The target is a CAP domain-containing protein from Streptomyces.

Target sequence: MQQSSPDEILALINAEREKAGCEPLTVDPRLAAAAQAHADDMAANGLTAHTGSDGSSDLARMEKAGYSPAGPSSENVSGPGHQSSKSHVDGWMASTRGHRAAILNCTYKQTGIGTNGEYAVELFAVQSR

Starting minibinder sequence: QLPYKFTEKDVNYLLDDLGSIKNPKLRAKLIKKADKKHGEIFKKLFKLKTYEEQFAYLSGILKKNPKLFKGVYEAYRSFLRSQ

Structure prediction before any mutation:
């Protein structure tokens, strides 16, 4: 079993963004904490969803971590079947259901990524208030 | 009172989440536990053949009856908490 890592996912995501002409995303620790908490929740419950096991939204989780998006925000989630950072990113980039569009949205400036086993979460935002 | 404005992002999220429920027994349980009107919407969503049809259907609900969309979304959240 190969471990996925937030740093490796970030590097892969920023490589895709560079190809599309976007600036690289930078990590905000509050977004990272929110993403990691949701990855842990998904792993603990066998759940692949934007909605947390407690019913929480990505926005609610960001707010709980102290991040209040001042513009657009988005979340990509990934679950079983992905055993590497590259596999998560390839899956999101192949998707026509908004996952690729989130990665290539040049308006986003900040991100946070969490991983737990085969689960991964990436949050995208412009900035916090 | 606090406006909670749903957007097409929320439609996409709900469909992404529902698409991850592949087990027919879980789908039936979601439909059965929801209020009748919300259950019929989940049933319709699971019968539609393409994401594009599902998105058009659910987006139409959001545009014409945001309170109904909110109810469907909350029924799904309540179902998750019960599992």
């Amino acid at each position: 079993m190969q471990q996925s890592s937030p740093d490796e996912i970030l590097a892969l995501i920023n490589a895709e963004r560079e190809k599309a002409g976007c600036e690289p995303l930078t990590v905000d620790p509050r977004l990272a904490a929110a993403a990691q908490a949701h990855a842990d929740d998904m792993a603990a419950n066998g759940l692949t969803a934007h909605t947390g096991s407690d019913g929480s939204s990505d926005l609610a989780r960001m707010e709980k971590a102290g991040y209040s998006p001042a513009g657009p925000s988005s979340e990509n989630v990934s679950g079983p079947g992905h055993q590497s950072s590259k596999s998560h990113v390839d899956g999101w980039m192949a998707s026509t259901r908004g996952h690729r569009a989130a990665i290539l949205n040049c308006t986003y400036k900040q991100t946070g990524i969490g991983t737990n086993g085969e689960y991964a979460v990436e949050l995208f935002a412009v900035q916090s208030r | 009172q606090l406006p909670y404005k749903f957007t097409e992002k929320d439609v996409n999220y709900l469909l992404d989440d529902l698409g991850s429920i592949k087990n027919p027994k879980l789908r039936a349980k979601l439909i059965k536990k929801a209020d009748k009107k919300h259950g019929e919407i989940f049933k319709k969503l699971f019968k539609l053949k393409t994401y594009e049809e599902q998105f058009a259907y659910l987006s139409g609900i959001l545009k014409k009856n945001p309170k109904l969309f909110k109810g469907v979304y909350e029924a799904y959240r309540s179902f998750l908490r019960s599992q």

Every structure and every effect on binding described here comes from computational prediction, not from measurement.

Q: What is the net effect on binding when the starting design is altered to give D16H/R77E?

A: A predicted net loss. Binder Asp16, in helix 1, hydrogen-bonds to target His50 and His99, whereas histidine only rests against Thr48 and His50. In helix 5, binder Arg77 bonds to the backbone of target Gly55, which glutamate merely grazes. Both edits remove hydrogen bonds, so either could be responsible. The starting design stays.

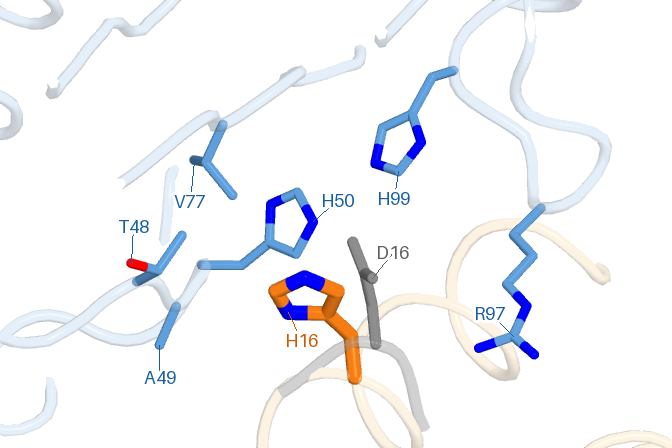
D16H is shown near target Thr48, His50 and His99, with the old side chain gray, the new one orange and target residues blue. The close-ups each come from a single predicted structure, whose polar contacts are dashed; the text goes by what most predictions agree on, which may be fewer bonds.

Q: True or false: L80Q/R81L strengthens binding to the target.

A: False; predicted binding is essentially unchanged. Binder Leu80, in helix 5, lies against target Leu47 and Thr51. Glutamine keeps the Leu47 contact and bonds to the Thr51 backbone. Binder Arg81 only brushes the target, while leucine there settles against Ser53. These exchanges bring no advantage, and neither edit is kept.

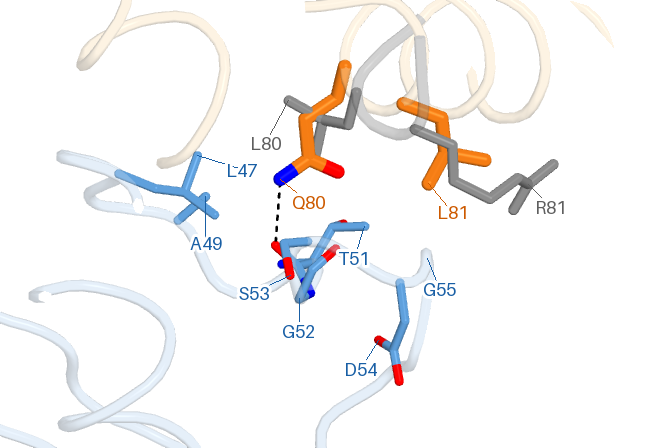
L80Q/R81L is shown beside target Leu47, Thr51 and Ser53.

Q: Is the Y13K candidate a weaker or stronger partner for the target?

A: Far weaker, by prediction. Binder Tyr13, in helix 1, presses against target His50 and Asp58 and hydrogen-bonds to Asp58 and the Glu75 backbone. With lysine, the binder cannot be reliably placed on the target. A positive charge might seem a good match for Asp58, but it apparently cannot replace a broad, rigid ring.

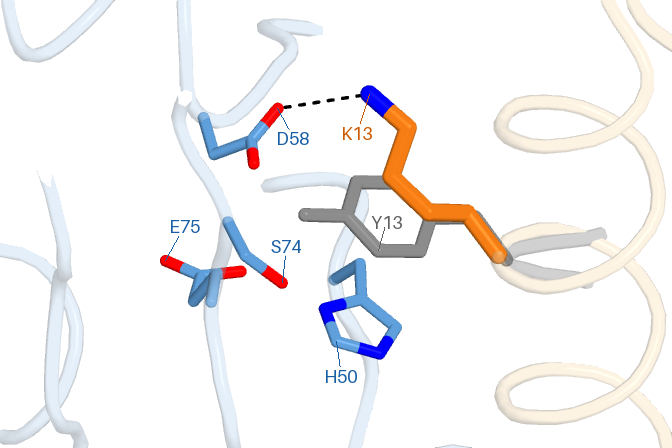
Y13K is shown with target His50, Asp58 and Glu75.

Q: Give me a call on N12D/D17S: keep, cut, or indifferent?

A: Cut; modelled binding worsens sharply, and no dependable complex emerges. In helix 1, binder Asn12 only skims target Arg97. Binder Asp17 does much more, fitting against target Ala49 and His50 and bonding to the His50 and Thr51 backbone and the Thr51 side chain. Serine is probably too short for that network, though the two edits are not tested apart.

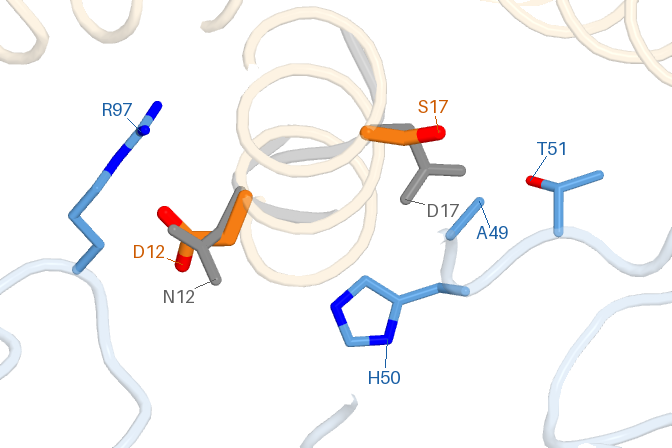
N12D/D17S is laid onto the earlier design's pose, near target His50, Thr51 and Arg97.

Q: Should Y13A/E53A be avoided?

A: Yes, predicted binding drops steeply, and the binder's placement becomes uncertain. Alanine strips binder position 13 of the ring that meets target His50 and Asp58. Binder Glu53, in helix 4, has no lasting contact with the target, so the missing ring is the likelier cause.

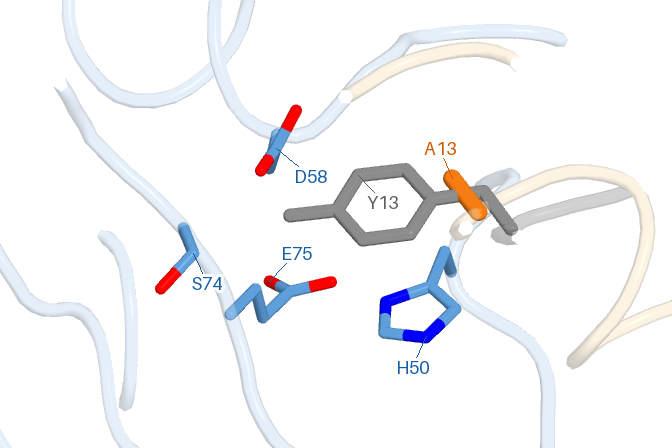
Y13A is shown with target His50, Asp58 and Glu75.

Q: Is it correct to say that D17W/S20Y outperforms the best design so far?

A: Incorrect; it is predicted to underperform badly, with no trustworthy bound arrangement. Binder Asp17 and Ser20 are small polar residues in helix 1 that bond to a target loop, Ser20 through the Thr48 backbone. Two bulky aromatic side chains plausibly crowd this close approach.

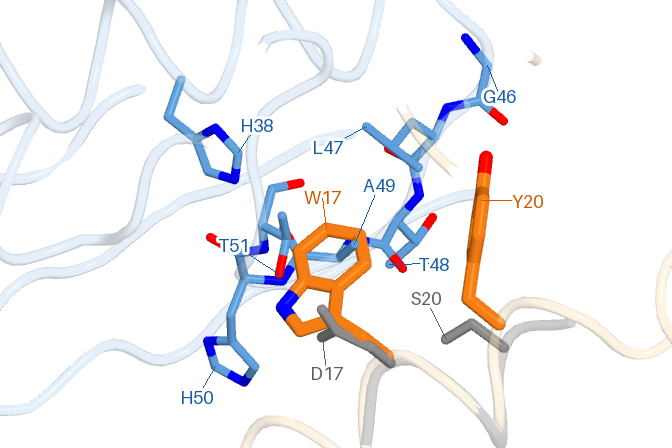
D17W/S20Y is laid onto the earlier design's pose, near target Thr48, His50 and Thr51.

Q: What is the net effect on binding of Y13K/H38E?

A: A large computed loss, without a reliable complex. Binder His38, in helix 3, makes no consistent target contact. Y13K already does comparable harm alone, so removing the tyrosine from target His50 and Asp58 seems explanation enough, and H38E offers no rescue.

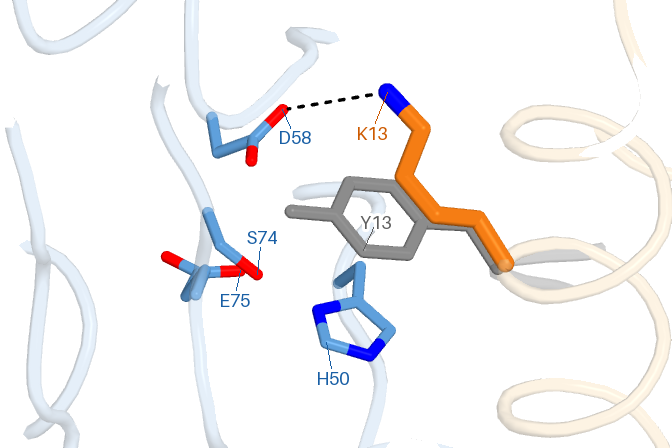
Y13K is shown among target His50, Asp58, Ser74 and Glu75.

Q: True or false: G19A strengthens binding to the target.

A: True, predicted binding improves. Binder Gly19, in helix 1, has no steady partner, and alanine only just reaches target Arg97. Nearby, however, binder Asp16 gains a salt bridge to Arg97, and binder Ser20 now nestles against target Thr48. Alanine favors a helix more than glycine does, so it may help by steadying its neighbors. G19A is carried forward.

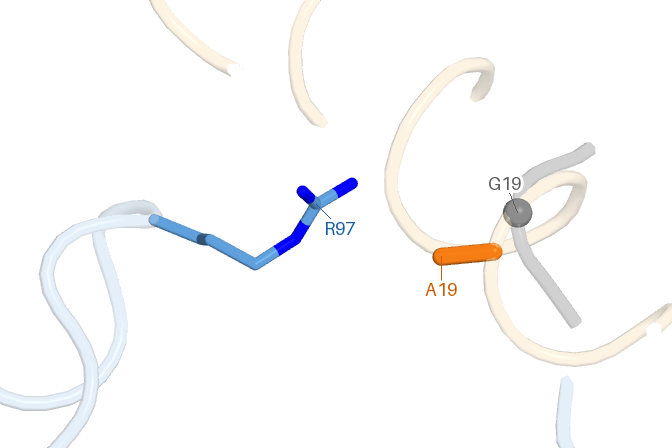
G19A is shown with target Arg97.

Q: Is the N12S/Y13P candidate a weaker or stronger partner?

A: Much weaker, the prediction suggests, and its position on the target is unresolved. In the best design so far, binder Asn12 bonds to the backbone of target Arg97, and binder Tyr13 still meets His50 and Asp58. Proline removes the aromatic ring and may distort helix 1; the serine's share of the loss is unknown.

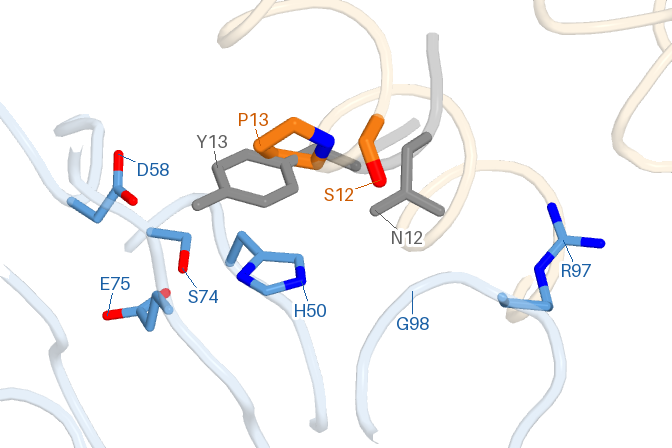
N12S/Y13P is shown with target His50, Asp58, Glu75 and Arg97.

Q: Your call on N12L/D16E: keep, cut, or indifferent?

A: Keep; computed binding improves. Binder Leu12 lies against target Arg97 in place of the asparagine's backbone bond. Binder Glu16 retains the hydrogen bonds to target His50 and His99 and adds packing against His99, perhaps through its longer reach, but gives up the Arg97 salt bridge.

Elsewhere, binder Tyr76 now meets target Thr51, and binder Arg81 meets Asp54 and Gly55, while binder Lys9, Leu15 and Ser20 lose contacts with target Asp58, Arg97 and Thr48, respectively. The gain belongs to the pair, and both edits join G19A.

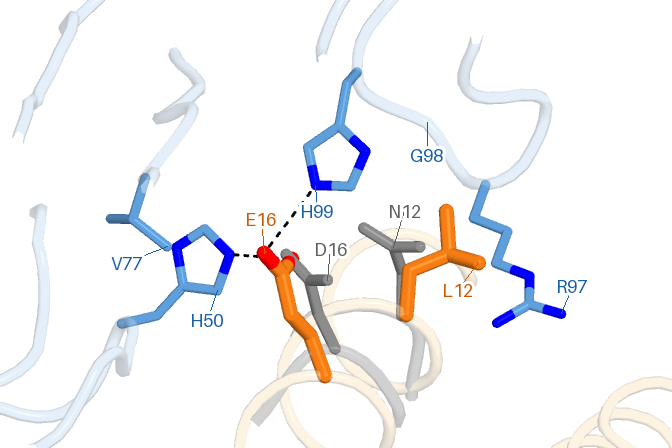
N12L/D16E is shown with target His50, Arg97 and His99.

Q: Should S20W be avoided?

A: Yes, predicted binding falls a long way. Tryptophan at binder position 20 touches target Thr48 but loses the serine's hydrogen bond to its backbone, and binder Leu12 comes away from target Arg97. Bulk here seems a poor substitute for a small, well-placed polar group.

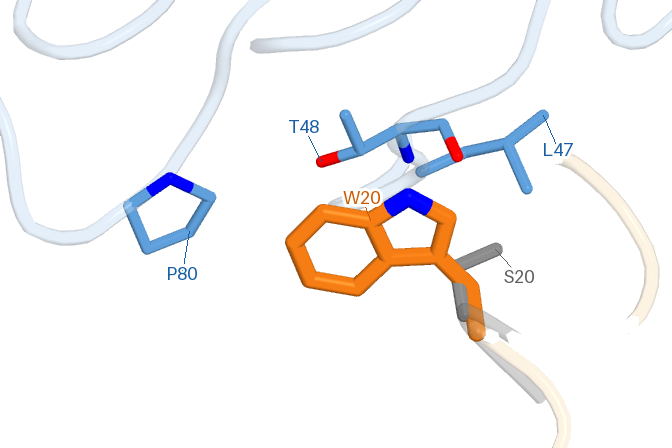
S20W is shown with target Leu47, Thr48 and Pro80.

Q: Is it correct to say that E16D/E40K outperforms the best design so far?

A: Incorrect; it is modelled to underperform by a wide margin. Binder Asp16 still bonds to target His50 and His99 but no longer packs against His99. Binder Leu12 loses target Arg97, and binder Arg77 replaces Arg81 against target Gly55. Binder position 40, in helix 3, has no stable contact either way. This points toward the shortened side chain at 16, although the charge reversal at 40 could contribute.

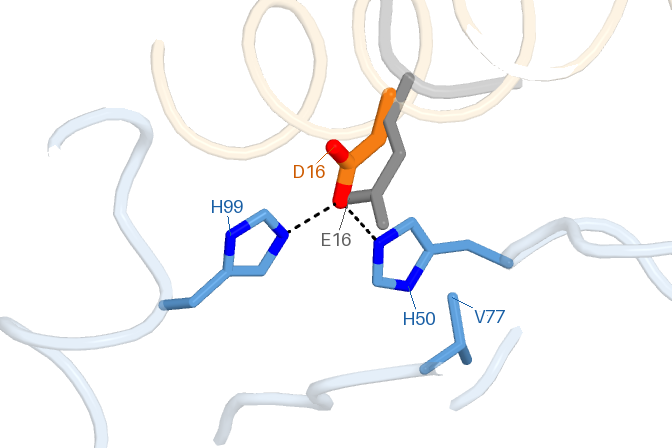
E16D is shown with target His50, Val77 and His99.

Q: What is the net effect when the best design so far receives S20N/L80I?

A: A predicted net gain in binding. Binder Asn20 preserves the bond to the target Thr48 backbone and also packs against that residue. Binder Ile80 stays on target Thr51 while exchanging Leu47 for Ser53. Both may fit the loop more closely, but their effects cannot be separated. The two edits are carried forward.

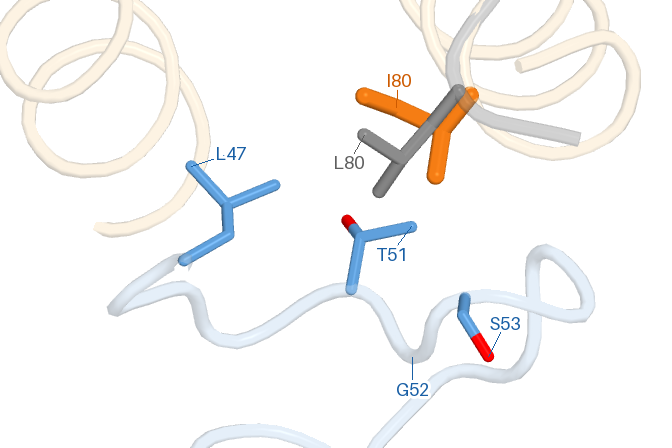
L80I is shown with target Leu47, Thr51 and Ser53.

Q: True or false: L12I/D17N strengthens binding to the target.

A: False; predicted binding gets far weaker, and no convincing complex forms. Isoleucine changes the branching of binder residue 12, which rests on target Arg97. Asparagine resembles binder Asp17 in shape, but loses the charge and turns an acceptor oxygen into a donor group. That could upset the bonds to target His50 and Thr51.

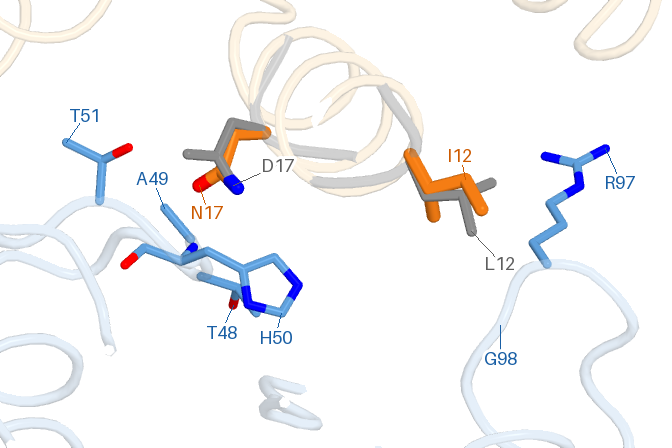
L12I/D17N is laid onto the earlier design's pose, near target His50, Thr51 and Arg97.

Q: Is the Y13F/Y51F candidate a weaker or stronger partner?

A: Apparently neither, by prediction. Binder Phe13 loses the tyrosine's hydrogen bonds but stays against target His50 and packs against Glu75. Binder Phe51, in a loop, meets target Arg97 as tyrosine does. Binder Lys9 gains a salt bridge to target Asp58, while binder Leu12 leaves Arg97. The ring at 13 thus seems more important than its hydroxyl. Neither edit is adopted.

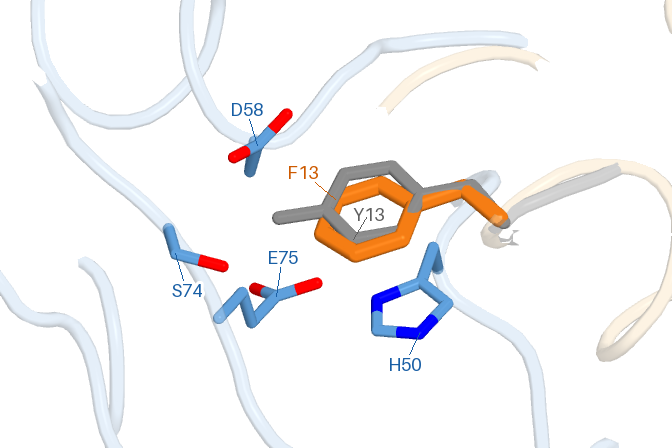
Y13F is shown with target His50, Asp58 and Glu75.

Q: Give me a call on D17Q/I80V: keep, cut, or indifferent?

A: Cut; expected binding is much worse, and the binder finds no clear placement. Glutamine makes binder residue 17 longer and neutral, probably a mismatch for target His50 and Thr51. Valine trims binder Ile80, which contacts target Thr51 and Ser53, and may add to the loss.

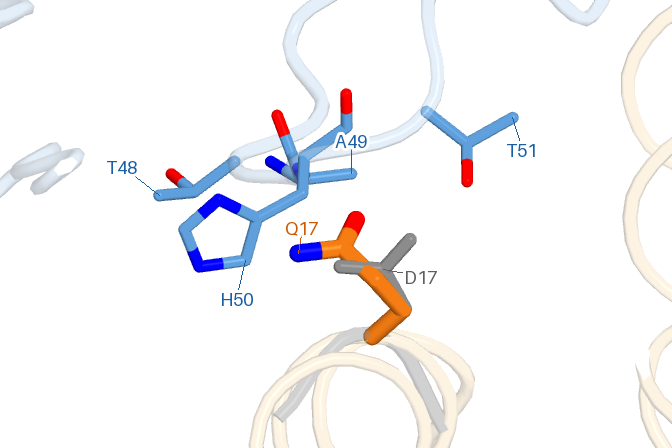
D17Q is laid onto the earlier design's pose, near target Ala49, His50 and Thr51.

Q: Should P3I/D17N be avoided?

A: Yes, computed binding drops heavily, leaving no reliable complex to inspect. Binder Pro3 sits in a loop without regular target contact. Asparagine at binder position 17 now accompanies a large loss with two different companion edits, strengthening the inference that target His50 and Thr51 favor the aspartate's carboxylate.

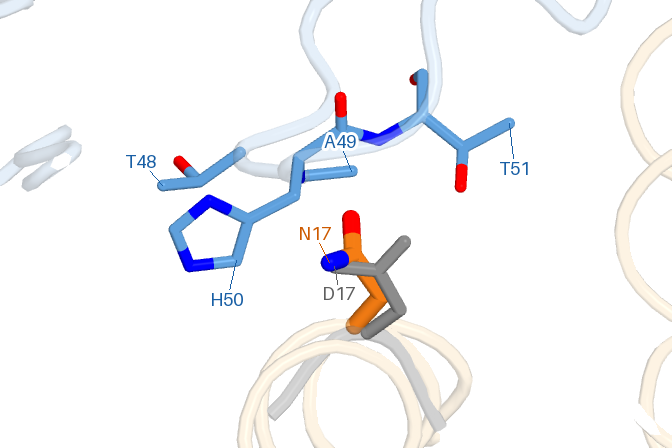
D17N is laid onto the earlier design's pose, near target Ala49, His50 and Thr51.

Q: Is it correct to say that R81M outperforms the best design so far?

A: Incorrect; predicted performance is on par. Methionine lies against target Asp54 and Gly55 as binder Arg81 does, suggesting that the charge is dispensable. Binder Lys9 gains a salt bridge to target Asp58 and binder Arg77 packs against Gly55, while binder Ile80 loses Ser53. Arginine stays.

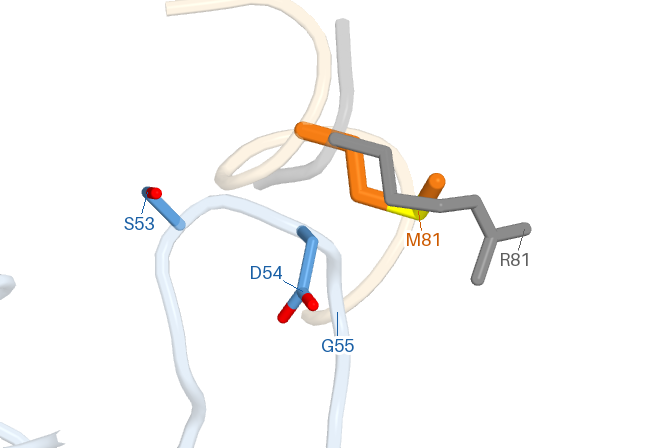
R81M is shown with target Ser53, Asp54 and Gly55.

Q: What is the net effect on binding of K9P/Y76N?

A: A large predicted loss, with the bound arrangement in doubt. Binder Lys9 bonds to the target Ser73 backbone and touches Ser74, while binder Tyr76, in helix 5, leans on target Thr51. Proline may disturb helix 1, and asparagine offers less packing surface, so either could be at fault. Neither is kept.

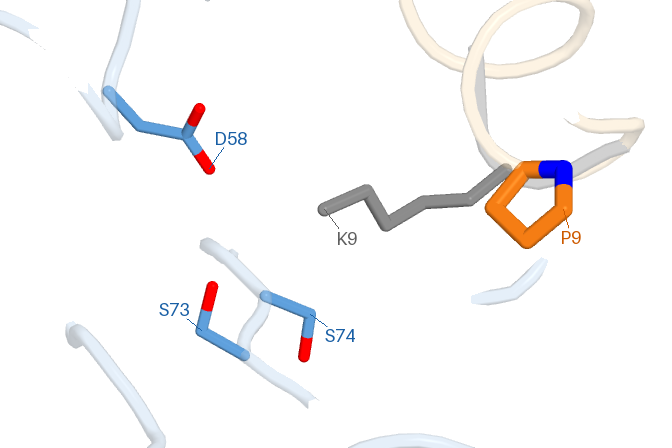
K9P is laid onto the earlier design's pose, near target Asp58, Ser73 and Ser74.

The best design overall carries N12L/D16E/G19A/S20N/L80I: QLPYKFTEKDVLYLLEDLANIKNPKLRAKLIKKADKKHGEIFKKLFKLKTYEEQFAYLSGILKKNPKLFKGVYEAYRSFIRSQ

Its complex is modelled with confidence, and it is predicted to bind far better than the starting design.

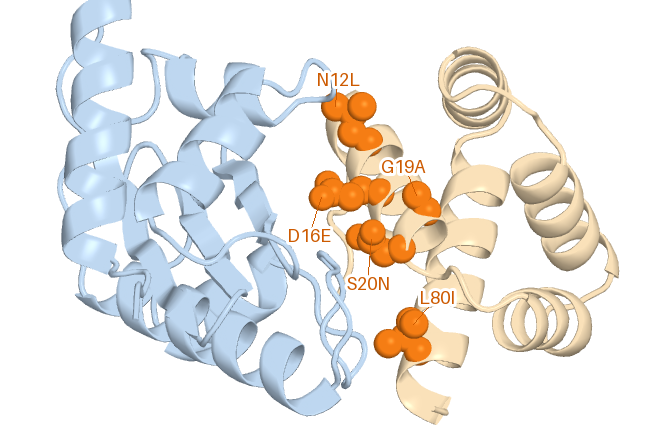
The final complex is shown with the target pale blue, the binder pale orange and the side chains that differ from the start as orange spheres.

What, then, does this target want? The predictions favor a binder whose helix 1 engages target His50 and its loop through an aromatic ring at 13, glutamate at 16 and aspartate at 17. Around these, they favor alanine over glycine at 19 and a compact polar residue at 20 that bonds to the target Thr48 backbone. Binder Leu12 and Tyr51 cover target Arg97, and binder Lys9 reaches Ser73. From helix 5, binder Tyr76, Arg77, Ile80 and Arg81 line the target loop from Thr51 to Gly55, with some freedom at 80 and 81. Support for binder Leu12, Glu16, Asn20 and Ile80 comes only from paired edits.

The predictions argue against losing the ring at binder position 13, replacing Asp17 even with a close relative, placing a bulky aromatic at 20, or putting proline into the contact face of helix 1.